User: The target is a DUF1993 domain-containing protein from the Pseudomonas syringae group, possibly just one domain of it: MRLSQSGYVMSISLYAASIPVFQQMLNALSDVLTKAEAYATEKKIQPPALLQARLFPDMLPFTRQVQIAVDFAKGASARLAGVEIPQYDDTETTFAELQALLAKTLAFIGSITPEQVRSTARKVSKSSCVPAPKRKRV

The starting binder is a nanobody: QVQLVESGGGLVQAGGSLRLSCAASRSDYILYLAGWYRQAPGKQRELVADIDLGGRTNYADSVKGRFTIARDNAKNTAYLQMNSLKPEDTAVYYCNAVLKGSRFTSLWGQGTQVTVSS

In silico complex, binder last:
Amino acid sequence: MRLSQSGYVMSISLYAASIPVFQQMLNALSDVLTKAEAYATEKKIQPPALLQARLFPDMLPFTRQVQIAVDFAKGASARLAGVEIPQYDDTETTFAELQALLAKTLAFIGSITPEQVRSTARKVSKSSCVPAPKRKRV
Amino acid sequence: QVQLVESGGGLVQAGGSLRLSCAASRSDYILYLAGWYRQAPGKQRELVADIDLGGRTNYADSVKGRFTIARDNAKNTAYLQMNSLKPEDTAVYYCNAVLKGSRFTSLWGQGTQVTVSS
Repeated sequence: MRLSQSGYVMSISLYAASIPVFQQMLNALSDVLTKAEAYATEKKIQPPALLQARLFPDMLPFTRQVQIAVDFAKGASARLAGVEIPQYDDTETTFAELQALLAKTLAFIGSITPEQVRSTARKVSKSSCVPAPKRKRV
Repeated sequence: QVQLVESGGGLVQAGGSLRLSCAASRSDYILYLAGWYRQAPGKQRELVADIDLGGRTNYADSVKGRFTIARDNAKNTAYLQMNSLKPEDTAVYYCNAVLKGSRFTSLWGQGTQVTVSS
């Protein structure tokens, strides 16, 4: 079993292995968006040309990749904390809107406390529940 | 280090009004998202309202029509106007904000007691 009988220790470790990691991930995406926007401005590229770009033919556009990463972080965090998953409308089309989406997500996951995760971890280790889906609004 | 500077709160009669404010302590940090959560004794902290950089707002159902959140981008400050206060609005109100300097930072204020007497 990945969770031990000393749920307090595992709950603290579970928080440290999740929420800060999601925060780091979301900030890394913000850095990429900032660099992409600076590049678009320097090269006089229209923002949709970069935001709708695909790295490979079978990959989703960059805007969708940001939205999916956000959905994963908020969904995983909500399940760890035992709270409702926020509903986002996935309507972002600009650099500014995507940065606002990242900020909104960071606010939500930053509201989660280690105690919320500890309480939920005790319930999960007793019930063997599966994690909540990371795409609640998909 | 950047901090949130909160003001407002206190004791008020039912039906009264209060205004809370929340600002970043440093001008090189942009207030991207700001909001208030509240926590009554024995209850979990709950979102009351938030506002993003573009002015989009979100409200808890329990405060819609009575509370208004707004921002002054020139002052890098958010405000919560609380009207028609009820005893059940009694709680500690915490500002929570996502600030951006070089990266996003999420911060909590120290909290402000709001007490609504009958």

Where do they meet?

Advisor: Mainly on two helical stretches of the target, around Asn27 to Asp31 and Gln99 to Ser111. The binder uses Tyr32 and Leu33 in CDR1, Val98, Arg103 and Phe104 in CDR3, and framework Trp108. Numbering is sequential along each chain, without an antibody scheme. All structures and binding effects here are computed, not measured.

User: What does changing the binder's tyrosine 32 to threonine do?

Advisor: Tyr32 rests against target Gln99 and Ala103. Predicted affinity falls, and the variant has no reliable pose. Threonine is probably too short to replace the ring.

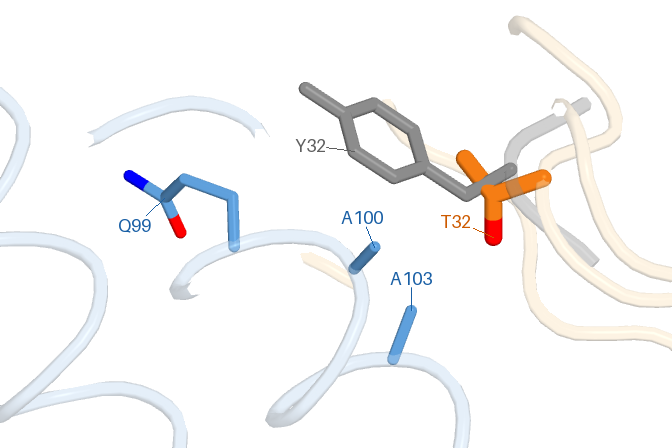
Tyrosine 32 to threonine, with the old side chain gray, the new one orange, and target Gln99, Ala100 and Ala103 blue. In every panel, a dashed line is a polar contact in that particular model; some don't hold up in repeat predictions, and the text doesn't count them.

User: And serine 106 to leucine?

Advisor: This CDR3 serine only grazes target Leu106 and Gly110. The mutation is computed to be favorable and is carried forward. Leucine lies against target Ala107 and Gly110, plausibly covering a patch their small size leaves open.

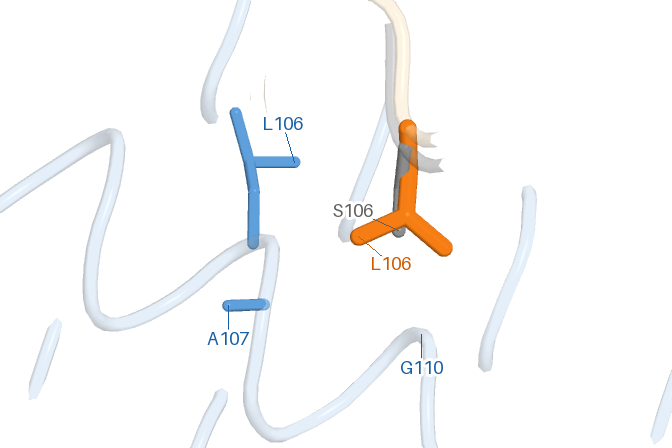
Serine 106 to leucine, beside target Leu106, Ala107 and Gly110.

User: What about phenylalanine 104 to tyrosine?

Advisor: In CDR3, Phe104 contacts target Asn27, Ser30, Gln99, Ala103 and Leu106, and its backbone hydrogen-bonds to Asn27. Predicted affinity falls sharply, with no dependable pose. The added hydroxyl may find neither room nor a partner between the helices.

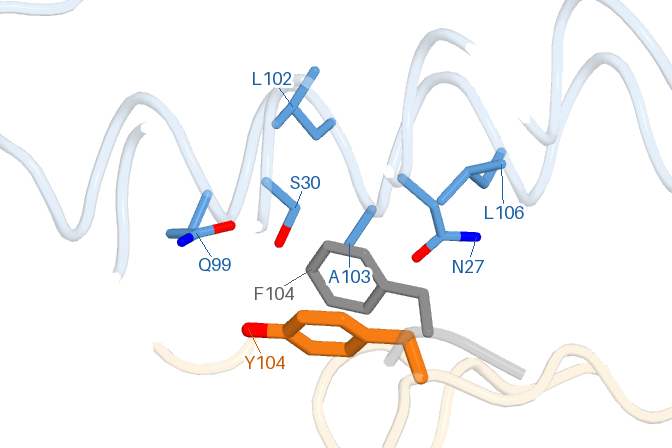
Phenylalanine 104 to tyrosine, overlaid on the earlier pose, with target Asn27, Ser30, Ala103 and Leu106.

User: Leucine 99 to valine?

Advisor: This CDR3 leucine has no lasting contact with the target. Predicted affinity rises, making this the best design so far. Valine makes none either, so contacts do not explain the gain.

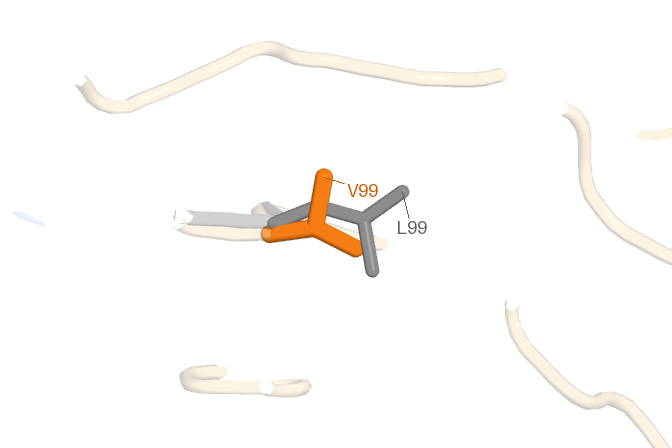
Leucine 99 to valine, with no target residue close enough to draw.

User: How does aspartate 52 to leucine fare?

Advisor: Asp52, in CDR2, has no stable partner on the target. The mutation is computed to be strongly unfavorable, and the pose becomes uncertain. Aspartate might support the binder's own loop shape, but the contacts give no answer.

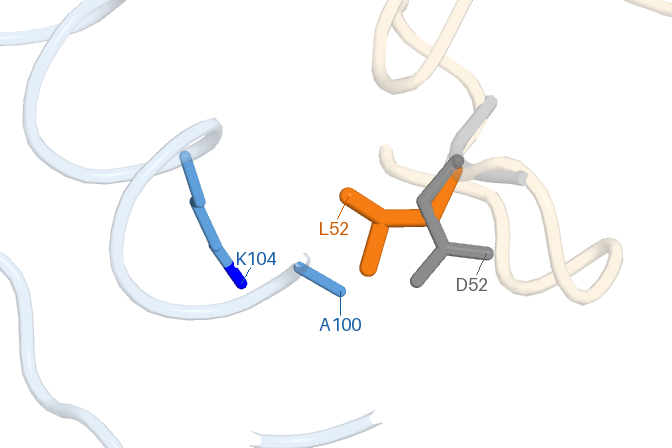
Aspartate 52 to leucine, near target Ala100 and Lys104.

User: And phenylalanine 104 to leucine?

Advisor: The ring sits among target Ser30, Gln99, Ala103 and Leu106, with the backbone bonded to Asn27. Predicted affinity falls. Leucine touches target Ser30, Leu102 and Leu106 but lacks that hydrogen bond. Binder Tyr32 also loses target Ala103, although binder Leu33 gains it and binder Lys100 bonds to target Thr34. A branched side chain seems to fill this space less well than a flat ring.

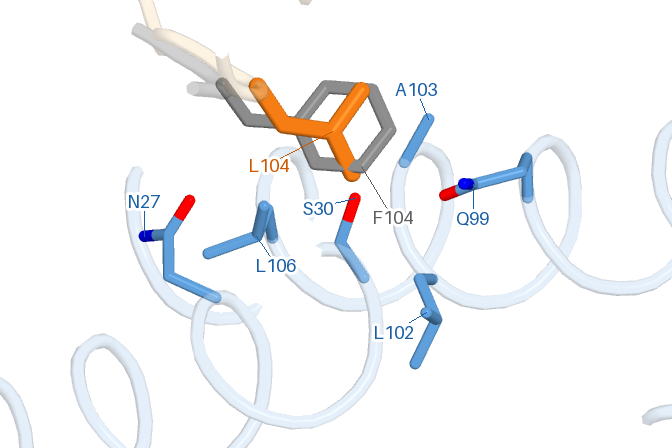
Phenylalanine 104 to leucine, among target Asn27, Ser30, Leu102 and Leu106.

User: What happens with leucine 33 to tyrosine?

Advisor: Leu33 now just brushes target Ala103, Lys104 and Ala107. Predicted affinity rises, and the mutation stays. Tyrosine presses against those same residues, its broad ring probably suiting the alanine methyls and the lysine's hydrocarbon stem.

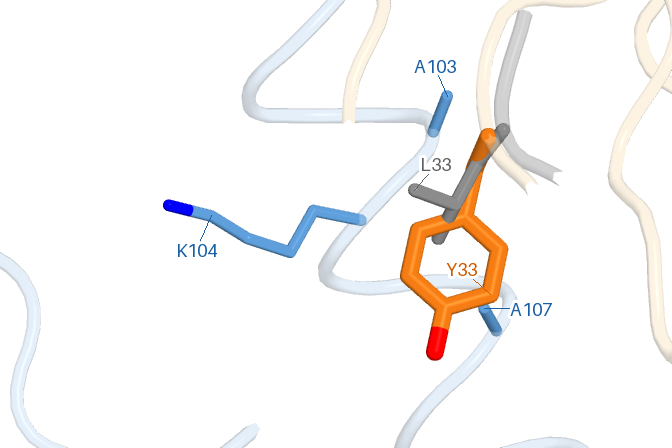
Leucine 33 to tyrosine, beside target Ala103, Lys104 and Ala107.

User: Tyrosine 32 to lysine?

Advisor: The tyrosine still leans on target Gln99 and Ala103. Predicted affinity falls steeply, and no trustworthy pose emerges. A flexible, charged chain is probably a poor substitute for a ring over alanine.

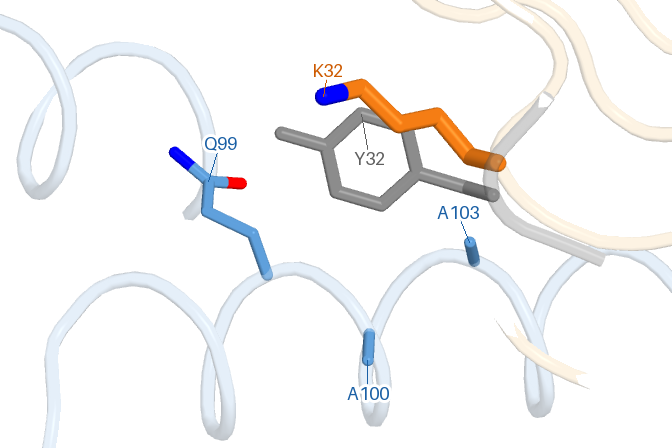
Tyrosine 32 to lysine, with target Gln99, Ala100 and Ala103.

User: What about asparagine 58 to aspartate together with asparagine 96 to leucine?

Advisor: Asn58 in CDR2 makes no persistent contact, while Asn96 in CDR3 skims target Ala107. The pair is computed to be favorable, and both join the best design so far. Asp58 remains unengaged, whereas binder Leu96 settles on target Ala107. Binder Leu106 also gains contact there, and binder Arg103 loses a hydrogen bond to the backbone of target Asn27. Better nonpolar cover of Ala107 is a plausible reason, but neither mutation can be credited alone.

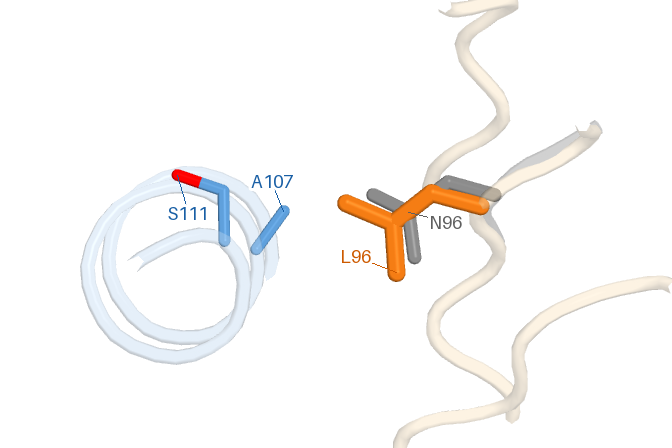
Asparagine 96 to leucine, near target Ala107 and Ser111.

User: And the binder's leucine 106 to phenylalanine?

Advisor: That leucine covers target Ala107 and Gly110. This variant is computed to be unfavorable. The ring keeps Gly110 but trades Ala107 for target Gln23, and framework Arg45 loses its hydrogen bond to the backbone of target Ser111. The extra bulk may displace this edge of the interface.

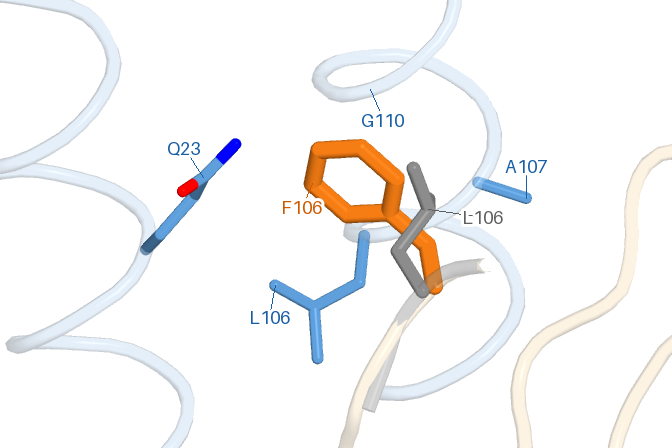
Leucine 106 to phenylalanine, with target Gln23, Ala107 and Gly110.

User: Lysine 100 to asparagine?

Advisor: Lys100, in CDR3, lightly touches target Ser30, Thr34 and Gln99. Predicted affinity falls. Asparagine holds no steady contact, binder Val98 loses target Leu106, and target Asn27 loses both its packing with binder Arg103 and its hydrogen bond with binder Phe104. The lysine may help position the whole loop.

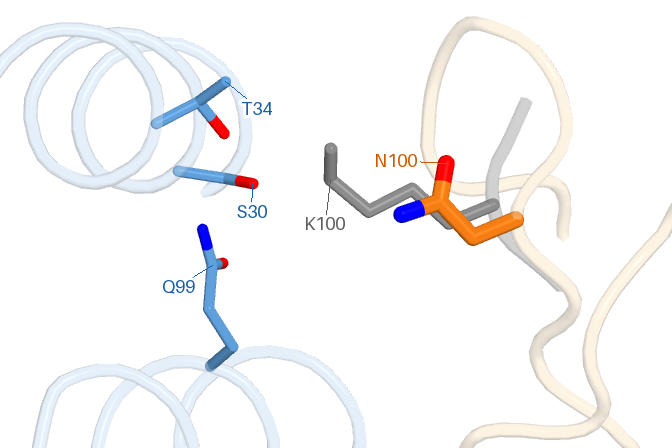
Lysine 100 to asparagine, near target Ser30, Thr34 and Gln99.

User: How about tyrosine 32 to arginine?

Advisor: This replaces the ring on target Gln99 and Ala103, and is computed to be highly unfavorable. Arginine hardly reaches Ala103, and the salt bridge from binder Arg56 to target Asp89 disappears, though binder Phe104 gains target Leu102. Together with threonine and lysine, this suggests that the spot prefers an uncharged aromatic face.

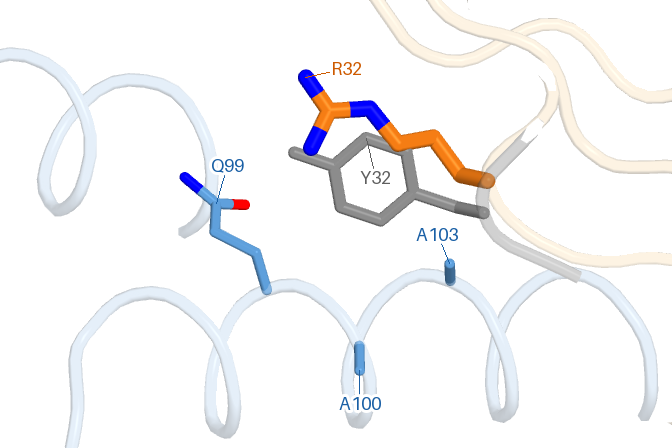
Tyrosine 32 to arginine, with target Gln99, Ala100 and Ala103.

User: Threonine 105 to isoleucine?

Advisor: This CDR3 threonine does not steadily engage the target. Predicted affinity is about unchanged, so threonine stays. Isoleucine finds no partner either, which may be why the swap matters little.

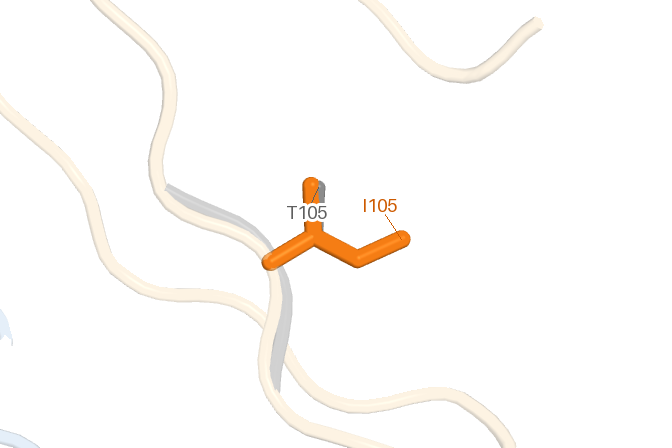
Threonine 105 to isoleucine, with no target residue near enough to show.

User: What does tyrosine 33 to arginine do?

Advisor: Tyr33 now lies across target Lys104 and Ala107. With arginine, predicted affinity falls. It keeps only Lys104, and other binder contacts go: Arg45 with target Ser111, Arg56 with target Asp89, and Leu106 with target Ala107. Binder Leu96 does gain Ser111. Uncovering Ala107 and placing a positive charge beside a lysine probably both cost something.

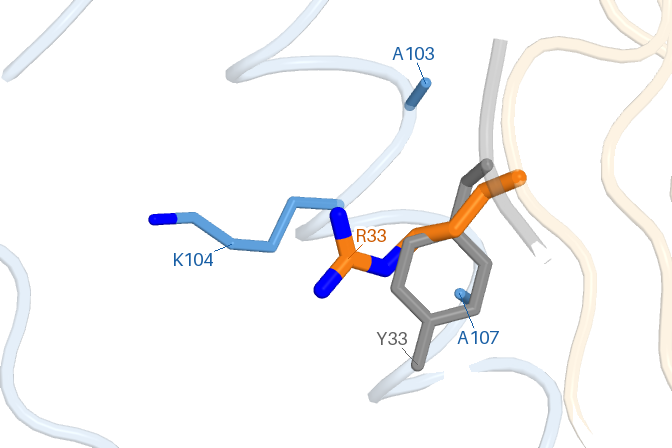
Tyrosine 33 to arginine, beside target Ala103, Lys104 and Ala107.

User: And arginine 103 to tyrosine?

Advisor: Arg103 rests on target Asn27 and forms a salt bridge with target Asp31. Predicted affinity holds roughly level, and the mutation is not adopted. Tyrosine merely grazes Asn27, so the bridge appears dispensable, perhaps because water competes for those charges.

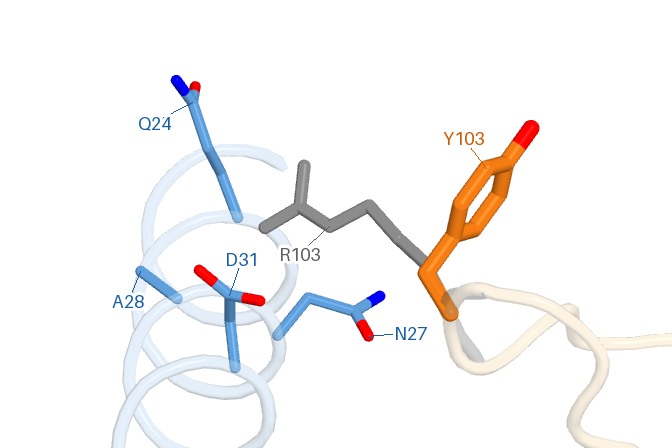
Arginine 103 to tyrosine, with target Gln24, Asn27, Ala28 and Asp31.

User: Arginine 56 to glutamate?

Advisor: In CDR2, Arg56 pairs with target Asp89 but also sits near the positive target Lys104. The reversal is computed to be about neutral, so arginine remains. Glutamate has no lasting contact, binder Tyr33 loses Lys104, and binder Arg103 regains its bond to the backbone of target Asn27. Losing an attraction and a repulsion together may cancel out.

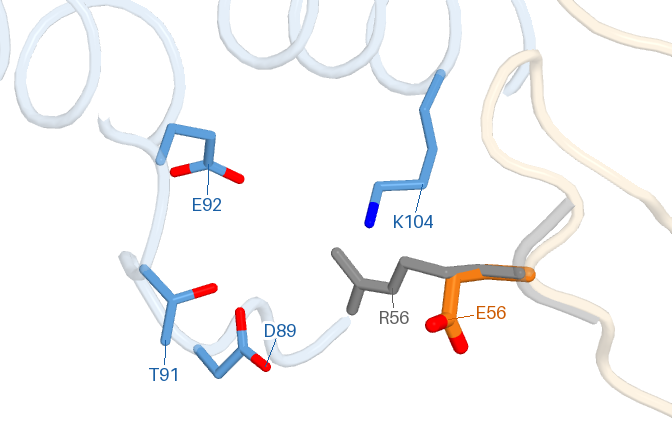
Arginine 56 to glutamate, near target Asp89, Glu92 and Lys104.

User: What if the binder's leucine 106 goes back to serine?

Advisor: The leucine still sits on target Ala107 and Gly110. Predicted affinity scarcely moves, and leucine is retained. Serine hydrogen-bonds to the backbone of target Leu106. Binder Leu96 gains target Ser111 as binder Arg45 loses it, and binder Arg103 bonds to the backbone of target Asn27. Leucine's earlier advantage may have faded now that binder Tyr33 and Leu96 also cover Ala107.

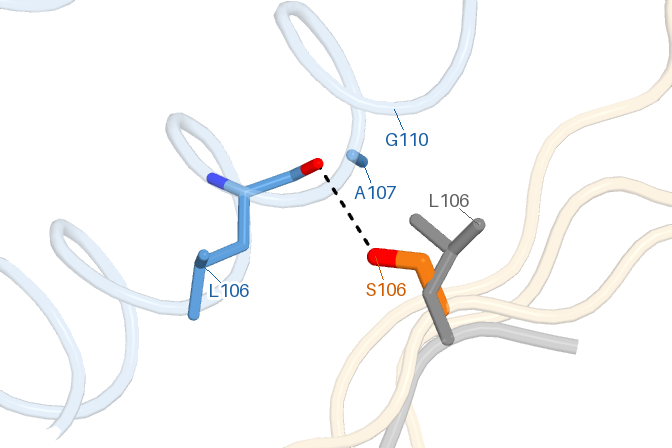
Leucine 106 to serine, beside target Leu106, Ala107 and Gly110.

User: And leucine 96 to asparagine with phenylalanine 104 to leucine?

Advisor: Leu96 touches target Ala107, while Phe104 spans target Ser30, Gln99, Ala103 and Leu106 and bonds to Asn27. Predicted affinity falls. Asparagine only skims Ala107, and the new leucine meets target Ser30, Leu102, Ala103 and Leu106 without the hydrogen bond. Binder Tyr32, Val98 and Arg103 lose target Ala103, Leu106 and Asn27, respectively. Leucine at 104 is computed to be unfavorable alone in an earlier variant, so it likely contributes, but the share of position 96 is unknown.

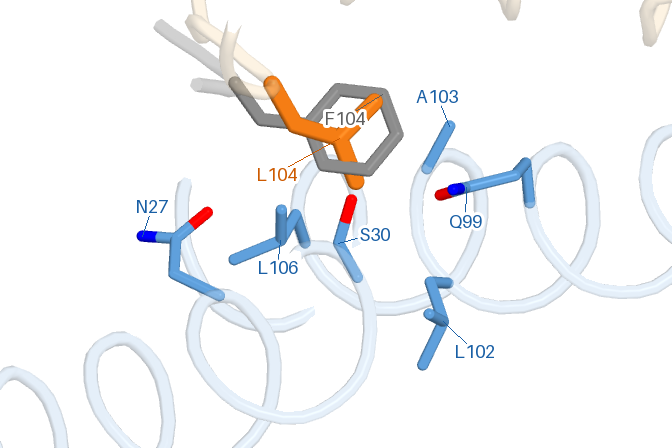
Phenylalanine 104 to leucine in the double variant, among target Ser30, Leu102, Ala103 and Leu106.

User: Which design comes out best overall?

Advisor: The one combining leucine 33 to tyrosine, asparagine 58 to aspartate, asparagine 96 to leucine, leucine 99 to valine and serine 106 to leucine. Its predicted affinity is far above that of the start, and its interface is modelled with confidence.

Its sequence is: QVQLVESGGGLVQAGGSLRLSCAASRSDYILYYAGWYRQAPGKQRELVADIDLGGRTDYADSVKGRFTIARDNAKNTAYLQMNSLKPEDTAVYYCLAVVKGSRFTLLWGQGTQVTVSS

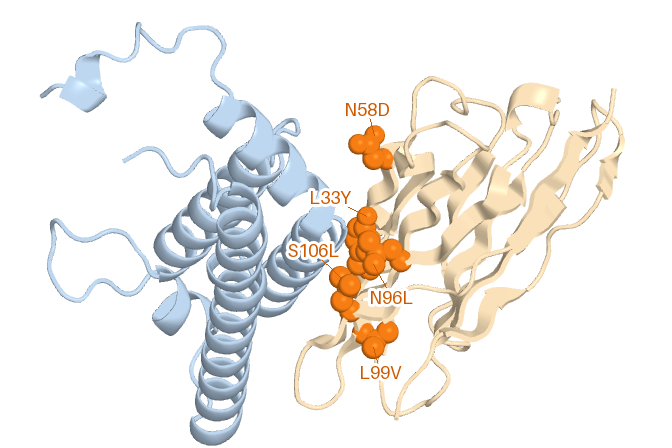
The final complex, with the target pale blue, the binder pale orange and the mutated side chains as orange spheres.

User: So what does this target want from a binder?

Advisor: The predictions favor aromatic and nonpolar cover along the target helix from Gln99 to Ser111, especially over Ala103 and Ala107. On the binder, that means tyrosines at 32 and 33, and phenylalanine at 104, which spans both helices and bonds through its backbone to target Asn27. Binder Leu96, Val98 and Leu106 extend the patch, while framework Tyr37, Arg45 and Trp108 meet target Ser111.

They also favor binder Asp52, Val99 and Lys100, despite little or no direct contact. Binder positions 56, 103 and 105 tolerate the substitutions tried, even at the cost of a salt bridge, and serine does about as well as leucine at 106 in the final setting.

The predictions argue against a short or positively charged side chain at 32, arginine at 33, leucine at 52, asparagine at 100, tyrosine or leucine at 104, and phenylalanine at 106.